Student: The target is a sensor histidine kinase from Oceanospirillaceae, possibly just one domain: MTGLQHLDIEALEELRDVMEDEFDCLIETFITDADKKLVALKAAIEANDPSEIGKVSHSFKGSCSNIGAPYLSDLCKISEDKGRNEDTTDIDVLYEQIKDEYHQVKNLLSEQLSQ

The starting binder is an 85-residue minibinder: SFKRQKQFLKLLKYFFKLFKKKGKLSKKLKEIREGFDDLFAEVPDDFLDEDDDEEELSEEDQKVAEQESKGLEKFKKYVKKKLNQ

Modelled complex:
Amino acid sequence: MTGLQHLDIEALEELRDVMEDEFDCLIETFITDADKKLVALKAAIEANDPSEIGKVSHSFKGSCSNIGAPYLSDLCKISEDKGRNEDTTDIDVLYEQIKDEYHQVKNLLSEQLSQ
Amino acid sequence: SFKRQKQFLKLLKYFFKLFKKKGKLSKKLKEIREGFDDLFAEVPDDFLDEDDDEEELSEEDQKVAEQESKGLEKFKKYVKKKLNQ
């Protein structure tokens, strides 16, 4: 249902109208933090550490929900649940899905910067 | 619609949370944040985070949502006034 929406661009455009010069800082800060979370998630998977997978995925899910990226947030929710249930079946496939969707979201966010 | 206004408020809260932790709040943004906090002081912090797609709101949640919508319109007007100074 919400899996078709990559980014809520209308909400971001409304924020830009309100915050003007500070809008770019939000986008850049999100991207910086999200890049780190994607790296941390990969590291947790490589370490075979379900607890850390759950923690990083929870944090990443929250950030994605806040910036208005519902599909990416849903993917992170699945990863969080896998970590919490200690069920890392197909976690490498899920990671690739998260990475690919994040890159899609990142491209859309970057387009907001270039105006 | 309420869902789009709710998402906008989530963005604002996230924006102020990130910039406060990063120490990047300008004097202008501190004033804007104070106006936001004043208008939304009674909204529970987790109300915005519990965005499940239930289409039926409790009476309490409907009251909070109506207060949020009124506060958002006042906040947008306040911010535009500040930007014109």

What is the site like?

Tutor: It is mostly helical. The target's Ala11, Leu12, Leu15, Val18, Met19, Leu26, Phe30 and Ile67 form a hydrophobic surface, bordered by acidic residues such as Glu10, Glu14 and Glu22. The binder's first helix lies across it, with its second and third alongside. All structures and outcomes here are computed, and none has been measured.

Student: With the starting design as our template, we change the binder's leucine 11 to isoleucine and lysine 76 to isoleucine. Which binds more tightly, mutant or template?

Tutor: The template is predicted to. Its Leu11, in the first helix, nestles against the target's Ala11, Leu12 and Ile67, while Lys76, in the third, forms a salt bridge with Glu14. Isoleucine branches closer to the backbone than leucine and has no charge to replace lysine's, so either substitution could be responsible. The mutant cannot be placed reliably.

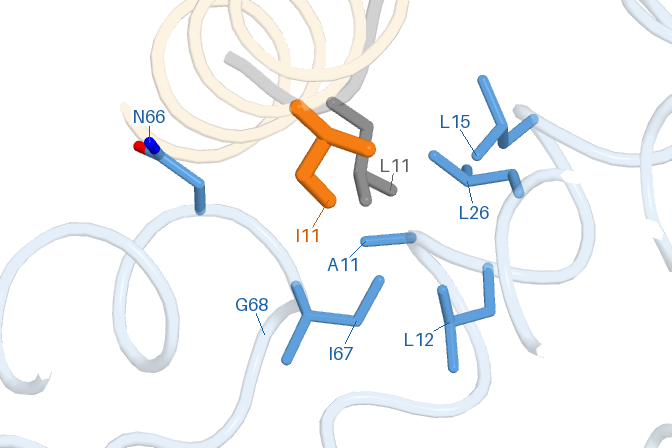
Leucine 11 to isoleucine, with the old side chain gray, the new one orange, and target residues including Ala11, Leu12 and Ile67 blue. Only one of the repeated predictions is pictured each time, with dashes for its possible hydrogen bonds; the text goes by what most predictions agree on, which may be fewer bonds.

Student: What's the outcome of leucine 11 to lysine with leucine 29 to methionine?

Tutor: A predicted reduction in binding, with an uncertain pose. Lysine would bring a charge into Leu11's hydrophobic surroundings, which seems costly. However, the second helix's Leu29, which rests against the target's Glu22, changes too.

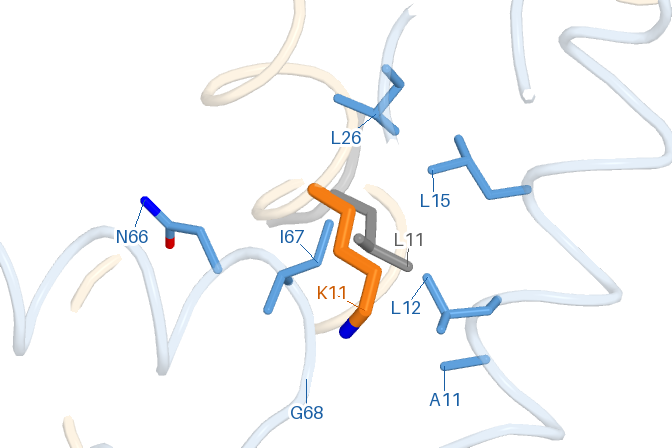
Leucine 11 to lysine, near the target's Ala11, Leu12 and Ile67.

Student: How would phenylalanine 19 to methionine with aspartate 37 to asparagine change the interaction?

Tutor: It is expected to strengthen it. The binder's Met19 keeps phenylalanine's contacts with the target's Cys25 and Leu26 and adds Thr29, perhaps because a flexible chain fits better than a ring. Position 37 makes no lasting target contact either way, though its contribution cannot be separated. The binder's Gln7 loses its hydrogen bond to the backbone of the target's Asn66, while Lys10 gains contact with that residue. This mutant becomes the template.

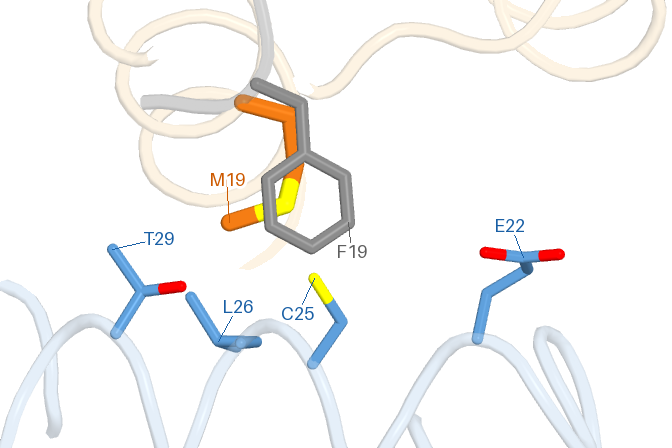
Phenylalanine 19 to methionine, beside the target's Cys25, Leu26 and Thr29.

Student: If we change leucine 11 to alanine and glutamate 66 to lysine, do we lose affinity?

Tutor: Yes, predicted affinity falls, and no dependable pose emerges. Leu11 now touches the target's Ala11, Leu12, Leu15 and Ile67, and alanine is probably too short to fill that space. The binder's Glu66 has no persistent target contact, but reversing its charge could also matter.

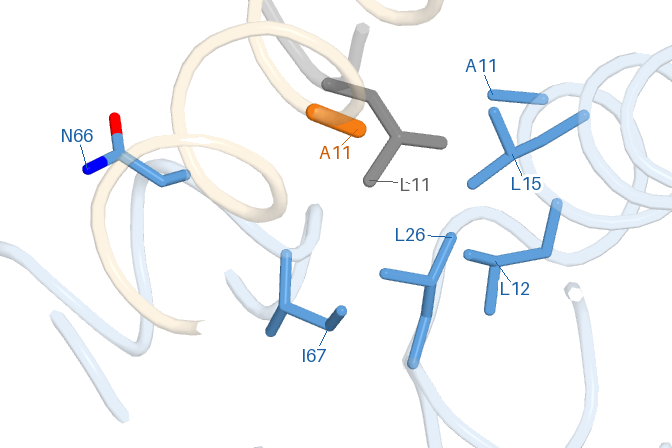
Leucine 11 to alanine, facing the target's Ala11, Leu12, Leu15 and Ile67.

Student: Compare leucine 18 to phenylalanine plus lysine 76 to arginine with the template. Which binds more tightly?

Tutor: The template, according to the predictions. Its Leu18 lies against the target's Thr29, where a ring might crowd. Its Lys76 touches Val18 and pairs with Glu14, and arginine keeps the charge but changes the shape. The mutant's placement is too uncertain to show which matters.

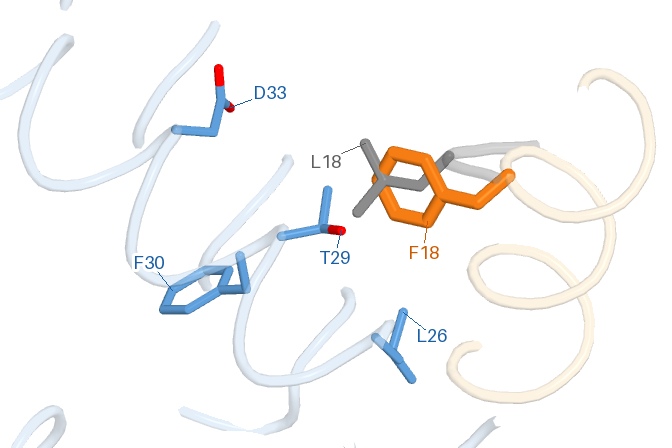
Leucine 18 to phenylalanine, near the target's Thr29, Phe30 and Asp33.

Student: What's the outcome of lysine 76 to isoleucine alone?

Tutor: A reduction in modelled binding, without a trustworthy pose. This isolates position 76. Isoleucine might still meet the target's Val18, but it cannot form a salt bridge with Glu14.

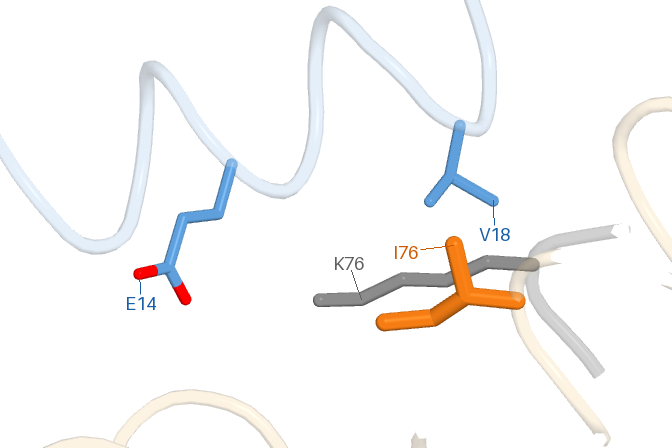
Lysine 76 to isoleucine, beside the target's Glu14 and Val18.

Student: How would lysine 76 to alanine with valine 79 to methionine change things?

Tutor: They are predicted to weaken binding. Both third-helix residues contact the target's Val18 in the template. Alanine removes the charge that pairs with Glu14, and methionine may be too long for valine's place, but the pose is unresolved.

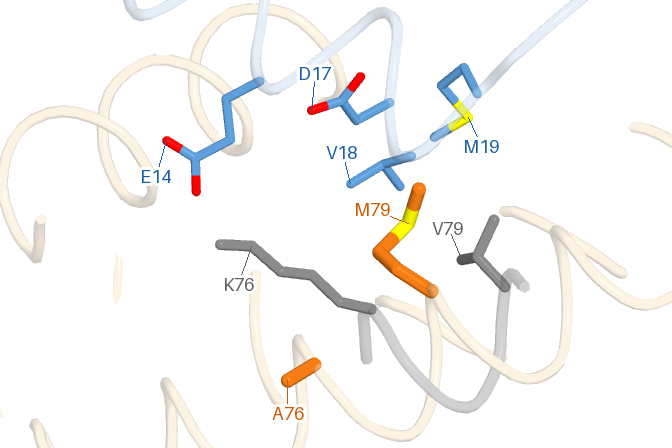
Lysine 76 to alanine and valine 79 to methionine, laid onto the template's pose near the target's Glu14 and Val18.

Student: If we change only leucine 11 to alanine, do we lose affinity?

Tutor: Yes, computed affinity falls, so this substitution is harmful even without the change at binder position 66. The pose is doubtful, but a methyl group presumably cannot replace leucine's reach among the target's Ala11, Leu12, Leu15 and Ile67.

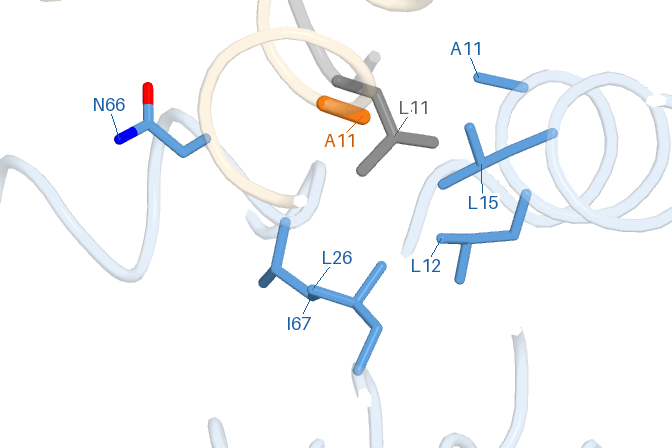
Leucine 11 to alanine, with the target's Leu12, Leu15 and Ile67 nearby.

Student: Which binds more tightly, the template or a mutant with lysine 24 to histidine and lysine 76 to arginine?

Tutor: The predictions favor the template and leave the mutant's position unclear. The binder's Lys24, in a loop, hydrogen-bonds to the target's Thr29, which the shorter histidine may not reach. Both mutants carrying Arg76 fare worse, hinting that charge alone is insufficient opposite Glu14, although neither isolates it.

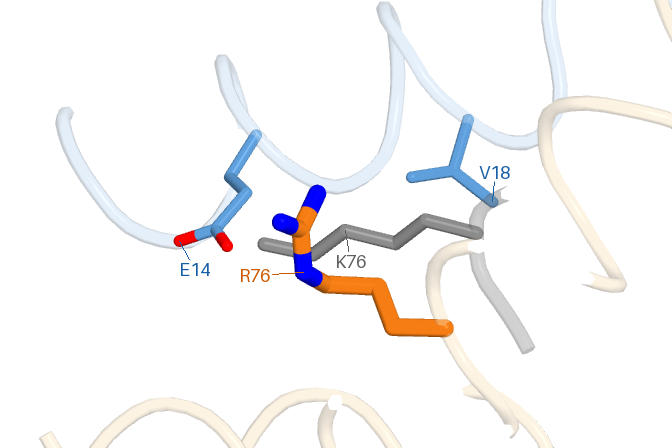
Lysine 76 to arginine, laid onto the template's pose beside the target's Glu14 and Val18.

Student: What's the outcome of phenylalanine 15 to leucine?

Tutor: A large predicted improvement. The binder's Phe15 touches the target's Met19, Glu22 and Leu26, whereas leucine keeps Leu26 and trades the others for the target's Leu15. The smaller side chain may let the first helix settle better: the binder's Phe8 gains contact with Val18, Leu18 reaches Phe30, and Tyr14 hydrogen-bonds to Ser63, though Leu11 and Tyr14 also give up some hydrophobic contacts. This is the new template.

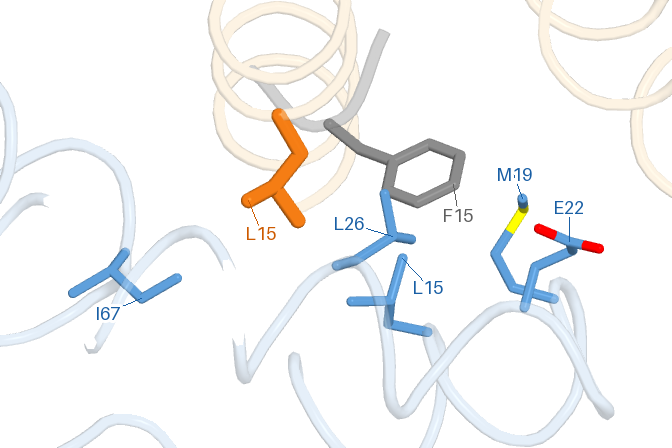
Phenylalanine 15 to leucine, among the target's Leu15, Met19, Glu22 and Leu26.

Student: How would tyrosine 14 to histidine with leucine 29 to histidine change the interaction?

Tutor: It is expected to weaken it greatly, and the mutant has no convincing placement. The binder's Tyr14 lies against the target's Phe30, Ser63 and Asn66, and the smaller histidine may miss both that fit and the hydrogen bond to Ser63. Replacing Leu29 beside the target's Glu22 could contribute as well.

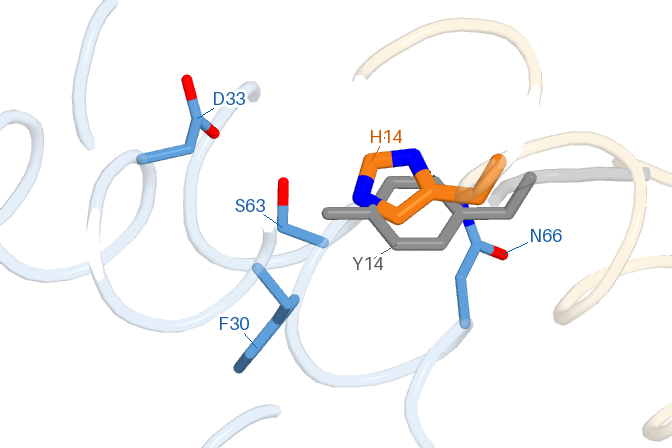
Tyrosine 14 to histidine, near the target's Phe30, Ser63 and Asn66.

Student: If we change lysine 76 to alanine and asparagine 84 to lysine, do we lose affinity?

Tutor: Yes, predicted affinity falls sharply. Ala76 loses both the salt bridge to the target's Glu14 and the contact with Val18. Asn84 only grazes the target's Glu20, and lysine makes no lasting contact there. A new hydrogen bond from the binder's Ser26 to Glu22 does not compensate. Losing Lys76 is the likelier cause, given the isoleucine result.

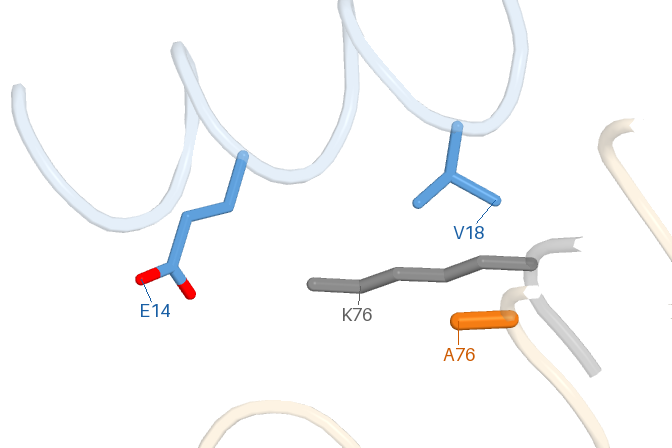
Lysine 76 to alanine, opposite the target's Glu14 and Val18.

Student: Compare isoleucine 32 to arginine with the template. Which binds more tightly?

Tutor: The template, by a wide predicted margin. In the second helix, Arg32 keeps isoleucine's contact with the target's Met19, adding a salt bridge to Glu20 and a hydrogen bond to Val18's backbone. But the binder shifts, its Lys76 loses Glu14 and Val18, and its Leu83 leaves Met19. The new polar contacts apparently cannot repay that disruption.

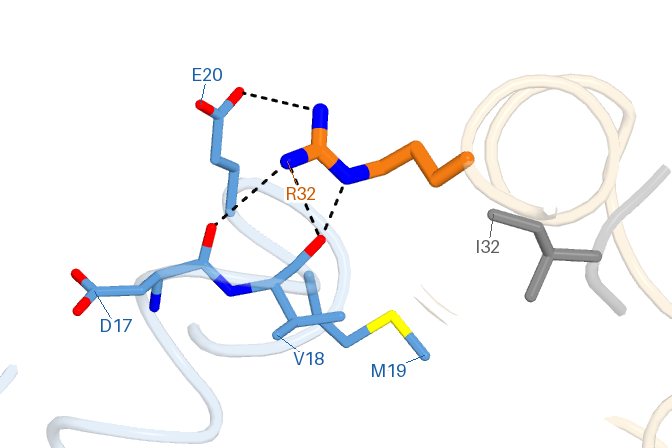
Isoleucine 32 to arginine, with the old binder laid onto the new pose near the target's Val18, Met19 and Glu20.

Student: What's the outcome of lysine 17 to asparagine with glycine 71 to asparagine?

Tutor: An improvement in computed binding, so both are carried into the template. Neither position, in the first and third helices respectively, holds a target contact before or after. The binder's Phe16 gains contact with the target's Met19, but the contacts do not explain how either substitution helps.

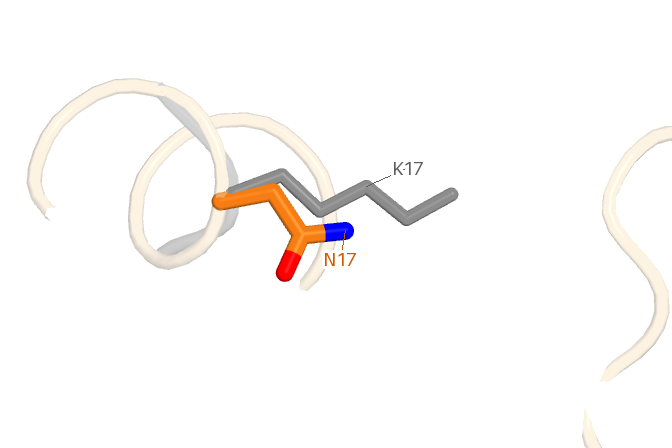
Lysine 17 to asparagine, with no target residue close enough to draw.

Student: How would leucine 72 to glutamate change the interaction?

Tutor: It is predicted to weaken it. The third helix's Leu72 just brushes the target's Glu14, and glutamate loses that contact, possibly through repulsion. The binder shifts and Lys76 again parts from Glu14 and Val18, while Lys28 gains a salt bridge with the target's Asp21.

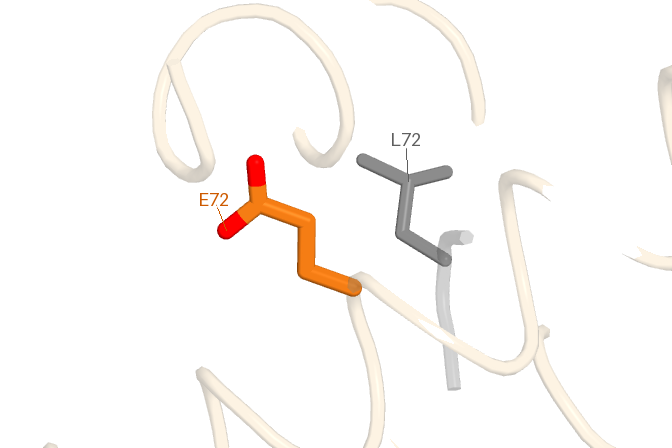
Leucine 72 to glutamate, with the old binder laid onto the new pose and no target residue close enough to draw.

Student: If we change arginine 4 to tyrosine and leucine 18 to glycine, do we lose affinity?

Tutor: Yes, modelled affinity drops steeply. Tyr4 touches the target's Glu10, Ala11 and Glu14, hydrogen-bonding to the last, but gives up arginine's salt bridges with Asp8 and Glu10. Gly18 loses leucine's contacts with Thr29, Phe30 and Asp33, and may loosen the helix. The pose shifts and the binder's Tyr14 leaves Ser63. Either substitution could be to blame.

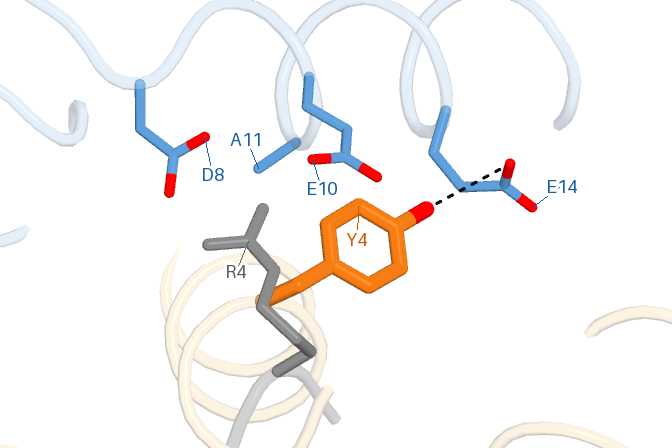
Arginine 4 to tyrosine, near the target's Asp8, Glu10, Ala11 and Glu14.

Student: Which design is best overall?

Tutor: The template carrying Leu15, Asn17, Met19, Asn37 and Asn71. Its interface is confidently modelled, and it is predicted to bind far better than the starting design: SFKRQKQFLKLLKYLFNLMKKKGKLSKKLKEIREGFNDLFAEVPDDFLDEDDDEEELSEEDQKVAEQESKNLEKFKKYVKKKLNQ

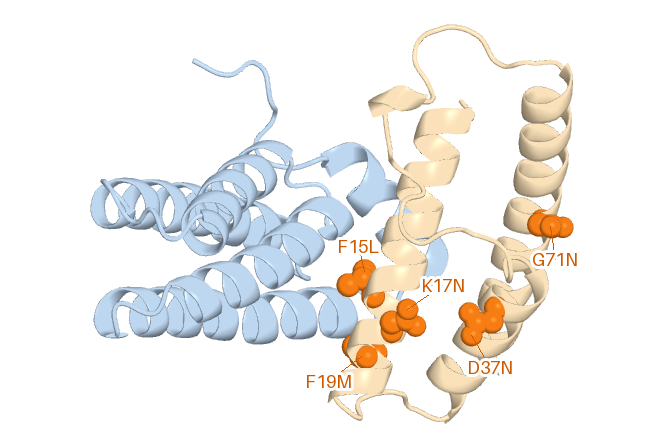
The final complex, with the target pale blue, the binder pale orange, and side chains that differ from the start as orange spheres.

Student: So what does this target want from a binder?

Tutor: The predictions favor a closely fitted hydrophobic first helix: leucine at 11 against the target's Ala11, Leu15 and Ile67, and leucine over phenylalanine at 15, against Leu15 and Leu26. Tyr14, Leu18 and Met19 appear to extend that fit toward the target's Ser63, Phe30 and Thr29, though they are only changed in pairs of substitutions.

At the acidic rim, the predictions favor Lys76 pairing with the target's Glu14 and lying against Val18, probably helped by Arg4 at Asp8 and Glu10. They argue against shrinking the binder's Leu11, replacing Lys76, putting glutamate at 72, or exchanging Ile32 for an arginine whose new salt bridge comes at the expense of the existing fit.